Scientist: The starting design is a nanobody against a bacterial VRR-NUC domain-containing protein.

Target: MTEQQIQKEIIKYLESIGAYTIKTIRTNRAGTPDIIACLDGKFIAIEVKRKGNKPTPLQLAKIEQIRASGGIAFIAYSKDDVVKCLSGSF

Starting design: QVKLQQSGGGLVQPGGSLRLSCAASESIFGFAFIGWYRQAPGNQRELVATINLRGYTKYADSVKGRFTISRDNAKNTVYLQMNNLEPGDTAVYYCNLEDALYPSEPRNYWGQGTQVTVSS

Here is the predicted structure of the unmutated complex.
Amino acid sequence: MTEQQIQKEIIKYLESIGAYTIKTIRTNRAGTPDIIACLDGKFIAIEVKRKGNKPTPLQLAKIEQIRASGGIAFIAYSKDDVVKCLSGSF
Amino acid sequence: QVKLQQSGGGLVQPGGSLRLSCAASESIFGFAFIGWYRQAPGNQRELVATINLRGYTKYADSVKGRFTISRDNAKNTVYLQMNNLEPGDTAVYYCNLEDALYPSEPRNYWGQGTQVTVSS
């Protein structure tokens, strides 16, 4: 699957559970995660990668910044990664 | 590397209360699943309580209504309030923090364990 196809599946899932979503295209900040969402009053940011691709150091630094500010941020290779994080089993 | 330091526990009479604490060396808000587990001698480690990224909690049936998991993100600490303790609650209790930066390959951190003993 392409990264864009994975993003589309993730957005559809997020909206199905009540999130307001934004797909980032251009922002004033380098390394901004691909998907931003508001769910349950929480800020969620998801960096999407195809299998075999790694996030850049800048993307990881932005995830850490979001987490330090109290947001939920992580790397997703599929919709299933997002479901694992947000539906909440260990 | 996240380090978890547990405190609380000890000896208590049936019907008593204890509060377990688990302090993390780093911020835990927004990226960790947190759970309390326990292990009695001769038994497998069992799940007691969890709190997910969205703040939803789950409890083992044997502790439901008596135990409450909570977290204080400002103090990087998770708690287990244990009320109306029974001898069957006697065990070593472990906190677990699961960092899901990569949800399919999460990294787990365990506290050192704390003994809870409920004597009749």
């Amino acid at each position: 699957m392409t990264e864009q196809q994975i993003q589309k599946e993730i957005i559809k899932y997020l909206e199905s559970i009540g999130a307001y979503t934004i797909k980032t295209i251009r922002t004033n900040r380098a390394g901004t995660p691909d998907i931003i969402a508001c769910l349950d009053g929480k800020f969620i940011a998801i960096e999407v990668k195809r299998k075999g691709n790694k996030p850049t150091p800048l993307q990881l630094a932005k995830i850490e910044q979001i987490r330090a500010s109290g947001g939920i941020a992580f790397i997703a290779y599929s919709k299933d990664d997002v479901v694992k994080c947000l539906s909440g089993s260990f | 590397q996240v380090k978890l330091q547990q405190s609380g526990g000890g000896l208590v009479q049936p019907g008593g209360s204890l509060r377990l604490s688990c302090a993390a060396s780093e911020s835990i808000f927004g990226f960790a699943f947190i759970g309390w587990y326990r292990q009695a001698p001769g038994n497998q480690r069992e799940l007691v309580a969890t709190i997910n990224l969205r703040g939803y909690t789950k409890y083992a049936d044997s502790v439901k209504g008596r135990f409450t998991i909570s977290r204080d993100n400002a103090k990087n600490t998770v708690y287990l309030q244990m009320n109306n303790l029974e001898p069957g609650d006697t065990a070593v209790y472990y906190c677990n923090l699961e960092d899901a930066l990569y949800p399919s390959e999460p990294r787990n951190y365990w506290g050192q364990g704390t003994q809870v003993t409920v004597s009749s």

How does it sit?

Colleague: Every structure and outcome here is computed, with no affinity measured. Numbering runs sequentially along each chain, without an antibody scheme.

The binder's CDR3 lies along a target strand. L101 forms a backbone-to-backbone hydrogen bond with target I75 and packs against its side chain and against helical I63 and R67. Y102 rests on target P55, I75 and Y77, P103 sits against target F74, D81 and C85, and D99 forms a salt bridge with target R67.

In CDR2, L53 meets target I72, while R54 lies across target L39 and L86 and pairs with D40. In CDR1, F29 covers target A68 and G70. F33 touches target G88 and, together with framework L47, the terminal F90.

Scientist: Is S27->A/F31->L/Y102->E likely to make the binder stickier toward the target?

Colleague: No, it is predicted to be less sticky. Binder positions 27 and 31 make little contact before or after. E102 hydrogen-bonds to target Y77 but loses P55, suggesting that a broad ring suits this largely nonpolar patch better than a carboxylate.

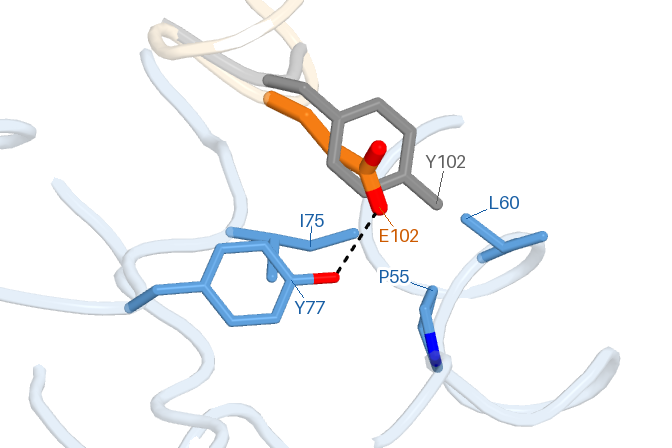
Y102->E near target P55, I75 and Y77, with the old side chain gray, the new one orange and target residues blue. Dashes in these pictures mark polar contacts in a single prediction; the description keeps to bonds found in a majority of the models.

Scientist: How would you characterise the effect of N52->S/L53->A/P103->N on binding?

Colleague: Strongly unfavourable, by prediction, with no reliable pose left. Binder N52 only grazes the target, but L53 covers target I72 and P103 meets F74. Removing nonpolar bulk in both loops is a plausible cause.

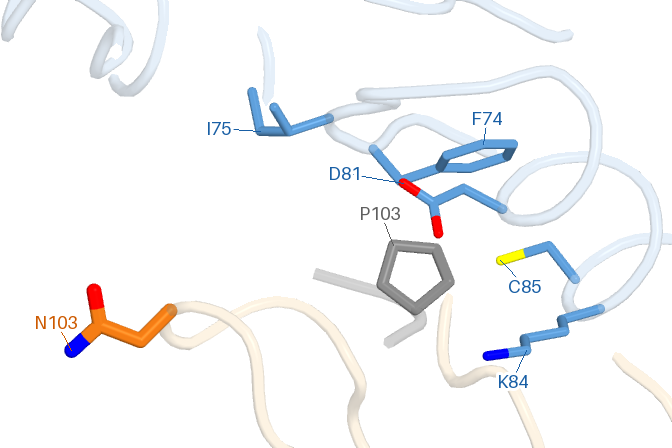
P103->N, overlaid on the earlier pose, near target F74, D81 and C85.

Scientist: Which direction does affinity move with L53->M/L101->Q?

Colleague: Sharply downward in the prediction, and the binder cannot be placed confidently. Methionine keeps position 53 nonpolar, but glutamine brings an amide to where leucine meets target I63 and I75. That looks costly, though the substitutions cannot be separated.

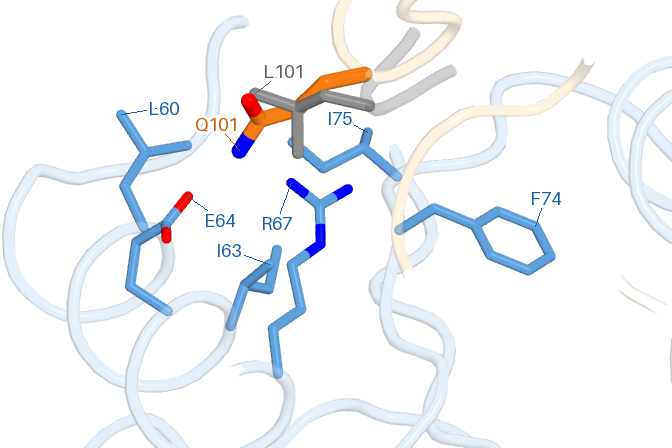
L101->Q near target I63, R67 and I75.

Scientist: Is L101->W/P103->D better, worse or the same as the best design so far?

Colleague: Much worse, as modelled, with no dependable pose. Tryptophan may be too large for the leucine's site by target I75, while aspartate would replace the proline ring with a negative charge near target D81.

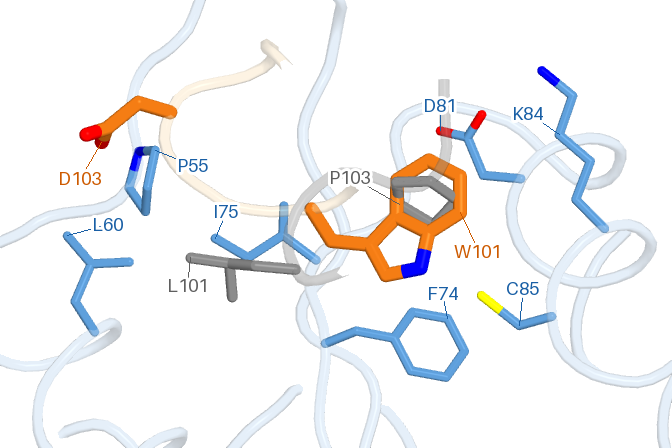
L101->W/P103->D near target F74, I75 and D81.

Scientist: Is F29->A/F33->Y/L53->I likely to make it stickier?

Colleague: Yes, the prediction is stickier, and this becomes the best design so far. Binder I53 keeps target I72 and adds L86, so its branched shape may fit that hydrophobic patch better. A29 retains target G70 but not A68, and Y33 retains F90 but not G88. Binder S27 also gains a hydrogen bond to the target R67 backbone. No single substitution can take the credit.

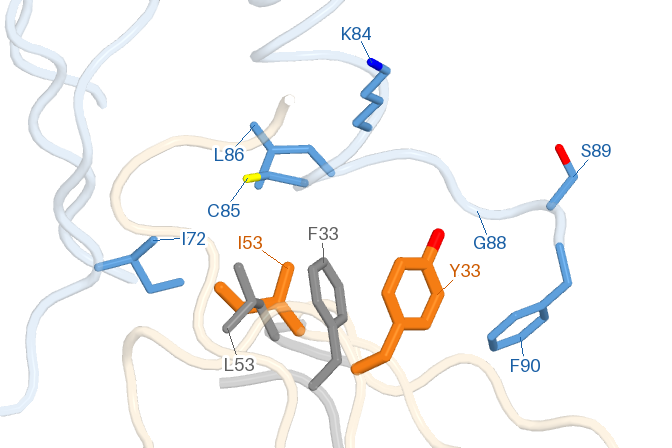
F33->Y/L53->I near target I72, L86 and F90.

Scientist: What effect does G30->A/N52->D/Y56->N have?

Colleague: An unfavourable one: predicted binding suffers. Binder A30 now packs against target R67, but D52 trades a bond to the target S87 backbone for one to G88 and leaves F90. N56 loses the tyrosine's contact with target G88, and L101 loses target L60. The lost packing may outweigh the gain.

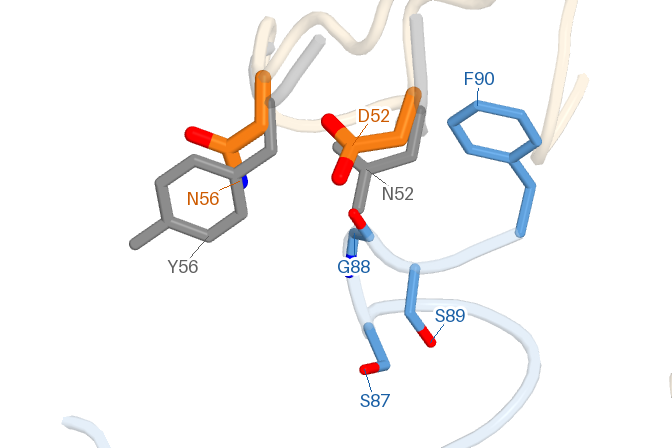
N52->D/Y56->N near target S87, G88 and F90.

Scientist: Which way does affinity move with A32->M/G55->D?

Colleague: Upward, by prediction, and both are carried forward. Binder M32 keeps the alanine's contact with target C85 and extends to K84 on the same helix. D55 forms a salt bridge with target K42, where glycine has no lasting contact. Binder R71 also comes near that lysine, so the aspartate may help offset their like charges.

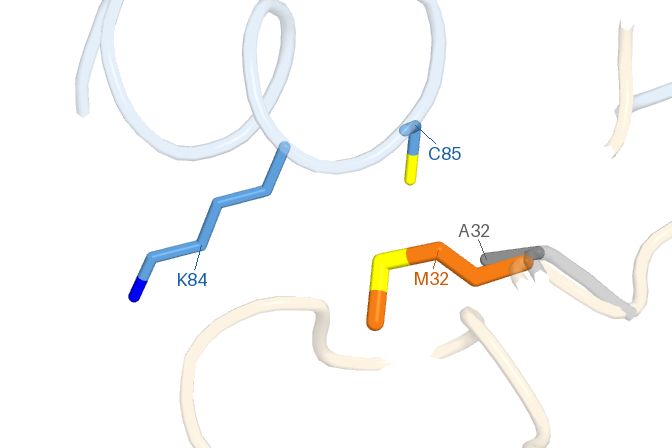
A32->M near target K84 and C85.

Scientist: How does A100->W/S104->D compare with the best design so far?

Colleague: It is predicted to be far worse. In CDR3, W100 packs against target K84 and C85, where alanine makes only glancing contact. D104 swaps a hydrogen bond to target D81 for a salt bridge with K51. However, binder P103 moves from target F74 toward I75 and Y77, Y102 loses Y77, and I53 loses L86. The new contacts seem to come at the expense of the existing fit.

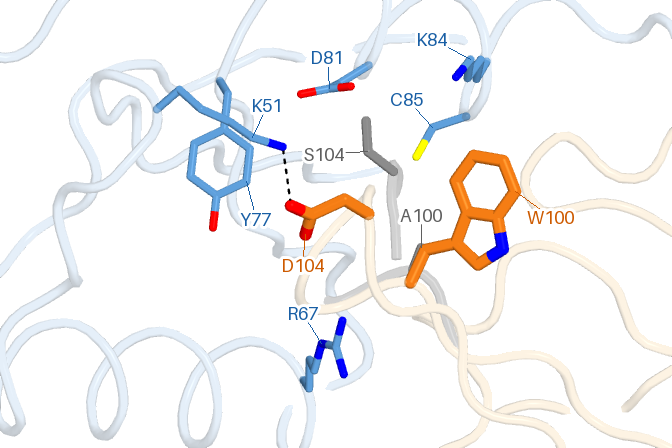
A100->W/S104->D near target K51, D81, K84 and C85.

Scientist: Is I53->M/R54->V/P103->Y likely to be stickier?

Colleague: No, likely far less sticky, and the model finds no convincing pose. Valine cannot reproduce the arginine's salt bridge with target D40 or its hydrogen bond to the L86 backbone. Tyrosine may crowd the proline's site by target F74, and methionine removes the branch beside target I72.

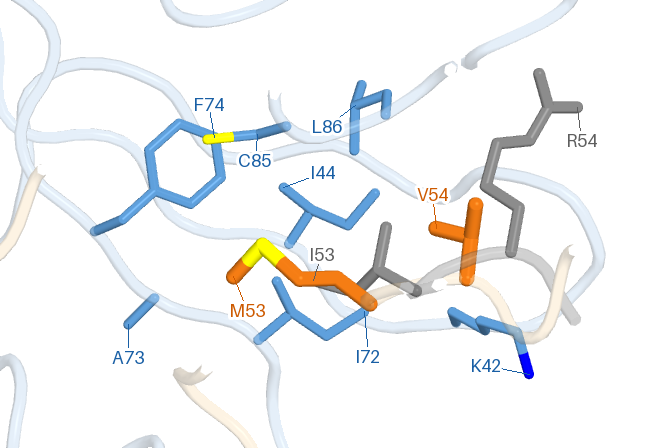
R54->V/I53->M near target K42, I72 and L86.

Scientist: How would you characterise A29->M/S104->D?

Colleague: Strongly unfavourable for predicted binding. Binder M29 reaches only target G70, as alanine does. D104 loses the bond to target D81 and lies against Y77, perhaps because the two acids repel. Binder S27 also loses its hydrogen bond, and M32 loses target K84.

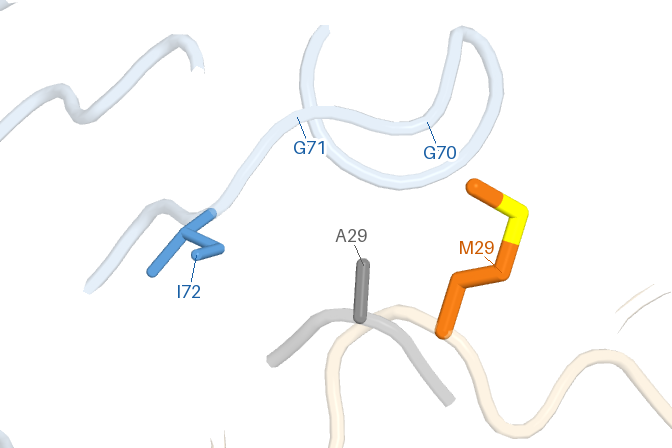
A29->M near target G70, G71 and I72.

Scientist: Where does affinity go with N52->G/R54->S/P103->A?

Colleague: Steeply downward in the model, leaving no trustworthy pose. All three shorten side chains that touch the target: N52 at S87 and F90, R54 at L39, D40 and L86, and P103 at F74, D81 and C85. Together they probably remove too much support.

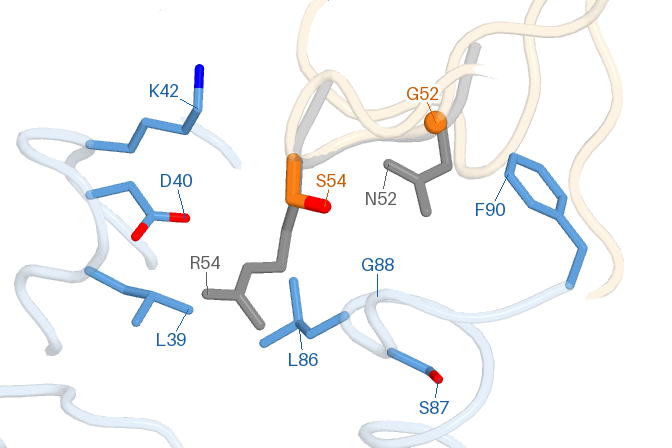
R54->S/N52->G, overlaid on the earlier pose, near target D40, L86, S87 and F90.

Scientist: Is A100->P/P103->N better, worse or the same?

Colleague: Far worse, by prediction, with the placement again uncertain. Binder A100 hardly meets the target, but proline there could distort the backbone just before L101 pairs with target I75. Asparagine also removes the ring that rests against target F74.

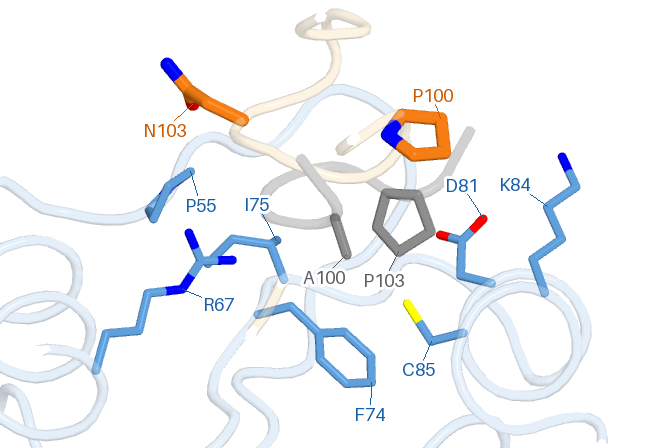
P103->N/A100->P, overlaid on the earlier pose, near target F74, I75 and C85.

Scientist: Is S27->G/Y102->R likely to make the binder stickier?

Colleague: No, it is expected to be much less sticky. Binder G27 loses the bond to the target R67 backbone, and R102 keeps target I75 but not P55 or Y77. A new bond from binder Y33 to the target S89 backbone does not compensate. As with glutamate, a charged chain seems a poor replacement for the ring at 102.

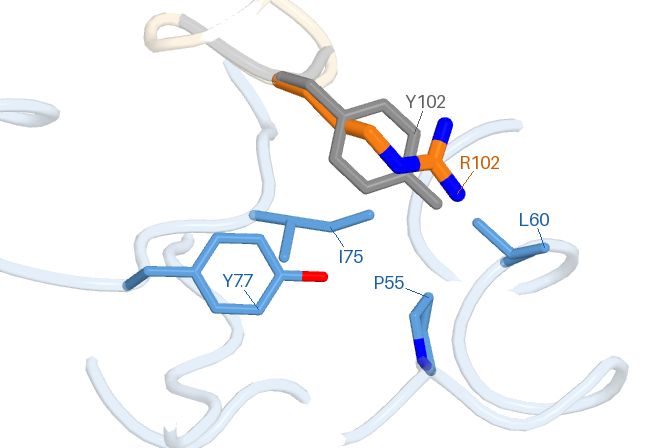
Y102->R near target P55, I75 and Y77.

Scientist: What is the effect of G30->S/T50->A?

Colleague: Favourable: predicted binding improves, making this the best design so far. Where glycine only brushes target R67, binder S30 packs against it and hydrogen-bonds both to it and to the backbone of target G71 and A73. A small hydroxyl seems well suited to these closely spaced polar groups. Binder L101 also gains contact with target R67. A50 touches target F90 just as threonine does, so serine is the likelier contributor, though it is not isolated.

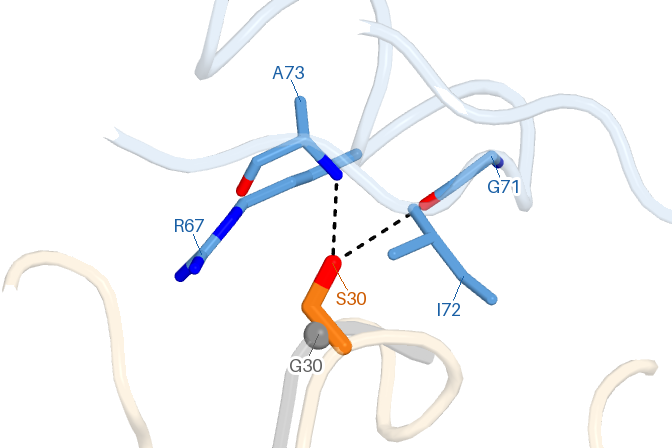
G30->S near target R67, G71 and A73.

Scientist: Which direction does affinity take with S30->D/S104->D?

Colleague: Far downward, as computed, and the pose shifts. Binder D30 still touches target R67 but loses the serine's hydrogen bonds, probably because a carboxylate cannot donate to backbone carbonyls. D104 moves from the fringe of target D81 and K84 onto target K54. Binder Y33 and N52 gain contacts on that helix, while S27 loses its bond and A50 leaves target F90.

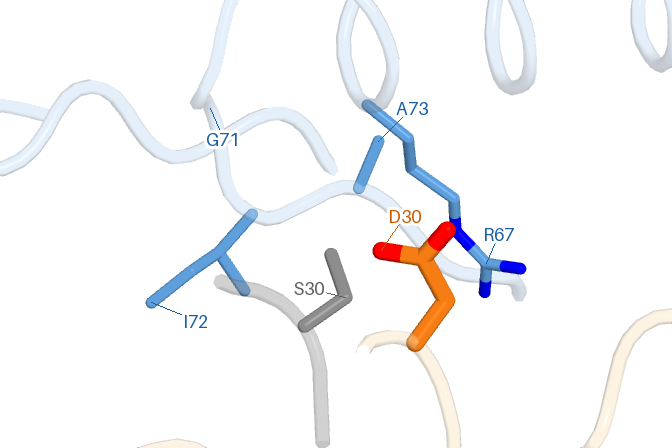
S30->D near target R67, G71 and A73.

Scientist: How does S27->P/I53->K compare with the best design so far?

Colleague: Much worse, in the prediction. Binder P27 packs against target R67 and A68 but lacks the serine's hydrogen bond. K53 keeps target I72 and C85, loses L86, and brings a charge to a hydrophobic patch, which is probably costly.

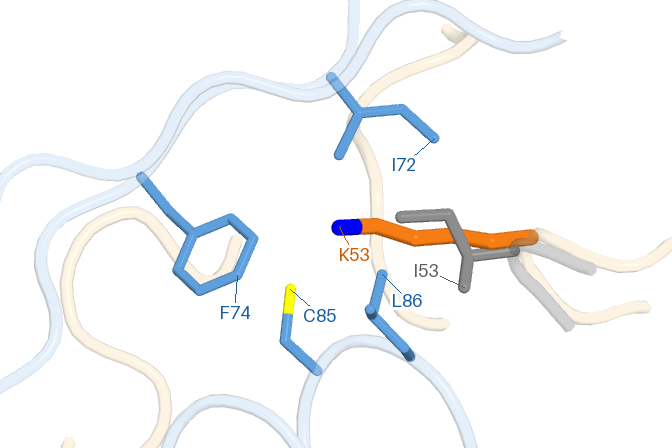
I53->K near target I72, C85 and L86.

Scientist: Is S30->D/I53->V likely to be stickier?

Colleague: No, it is modelled as far less sticky. Binder D30 does form a salt bridge with target R67 here, but the bonds to the target G71 and A73 backbone disappear, as does the one from binder S27. The shorter V53 no longer reaches target L86. The ion pair apparently cannot repay those losses.

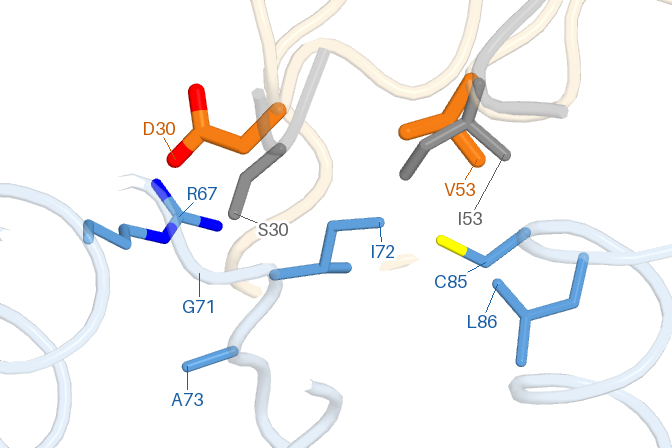
S30->D/I53->V near target R67, A73, I72 and L86.

Scientist: How would you characterise R54->W/S104->D?

Colleague: Unfavourable: binding is predicted to suffer. Binder W54 spreads over target L39, D40, K42 and L86 and bonds to the L86 backbone, while D104 only skims target K51 and Y77. The salt bridges to target D40 and K42 both vanish, and binder I53 loses target C85. Charge pairing may matter more here than extra coverage.

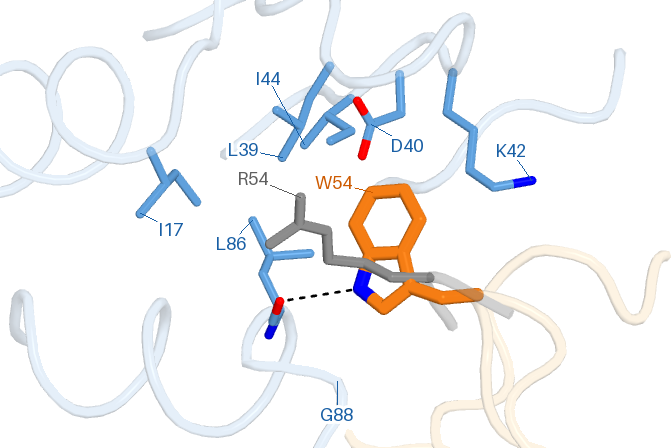
R54->W near target L39, D40, K42 and L86.

Scientist: Which way does affinity move with S27->R/N52->G?

Colleague: Downward, by prediction. Binder R27 packs against target A68 and bonds to its backbone instead of R67's. G52 loses the bond to the target S87 backbone and most of its contact with F90, which may be the greater cost.

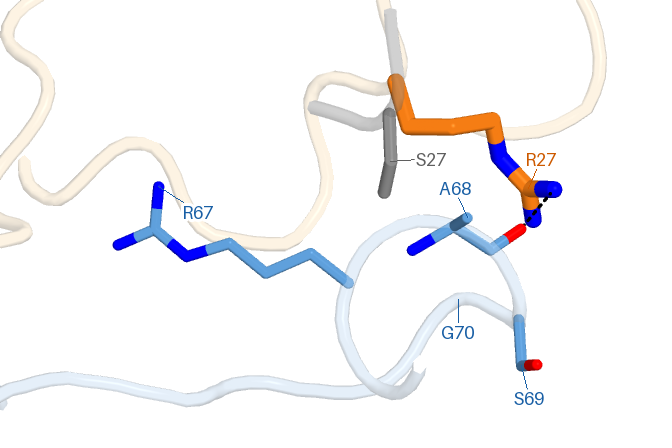
S27->R near target R67 and A68.

Scientist: Which design is best overall?

Colleague: The mutant carrying F29->A/G30->S/A32->M/F33->Y/T50->A/L53->I/G55->D. It has a confidently modelled interface and is predicted to bind far better than the starting design.

Final design: QVKLQQSGGGLVQPGGSLRLSCAASESIASFMYIGWYRQAPGNQRELVAAINIRDYTKYADSVKGRFTISRDNAKNTVYLQMNNLEPGDTAVYYCNLEDALYPSEPRNYWGQGTQVTVSS

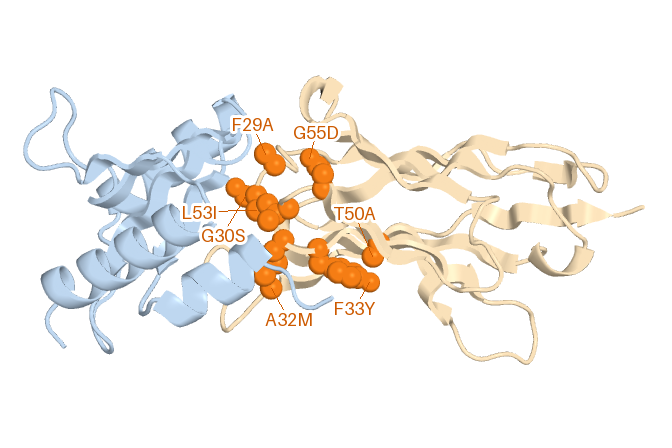
The whole final complex, with the target pale blue, the binder pale orange and side chains that differ from the start as orange spheres.

Scientist: What does this target want from a binder?

Colleague: The substitutions come in groups, so the lessons for single positions are inferences. The predictions favour an intact CDR3: acidic D99 against target R67, aliphatic L101 paired with target I75, aromatic Y102 over target P55 and Y77, and compact P103 against target F74. Every mutant replacing L101 or P103 loses a reliable pose.

In CDR2, they favour isoleucine at 53 for target I72, C85 and L86, with R54 and D55 matching the charges of target D40 and K42. The N52 amide bonds to the target S87 backbone and joins binder Y33, A50 and K58 around target F90. In CDR1, they favour small hydroxyl side chains at 27 and 30 to bond with the target around R67, and methionine at 32 to reach target K84 and C85.

They disfavour charge at binder positions 53 and 102, aspartate at 30 or 104, and tryptophan or proline at 100. Throughout, a new salt bridge or extra bulk tends to bring no predicted gain when it displaces existing packing and backbone hydrogen bonds.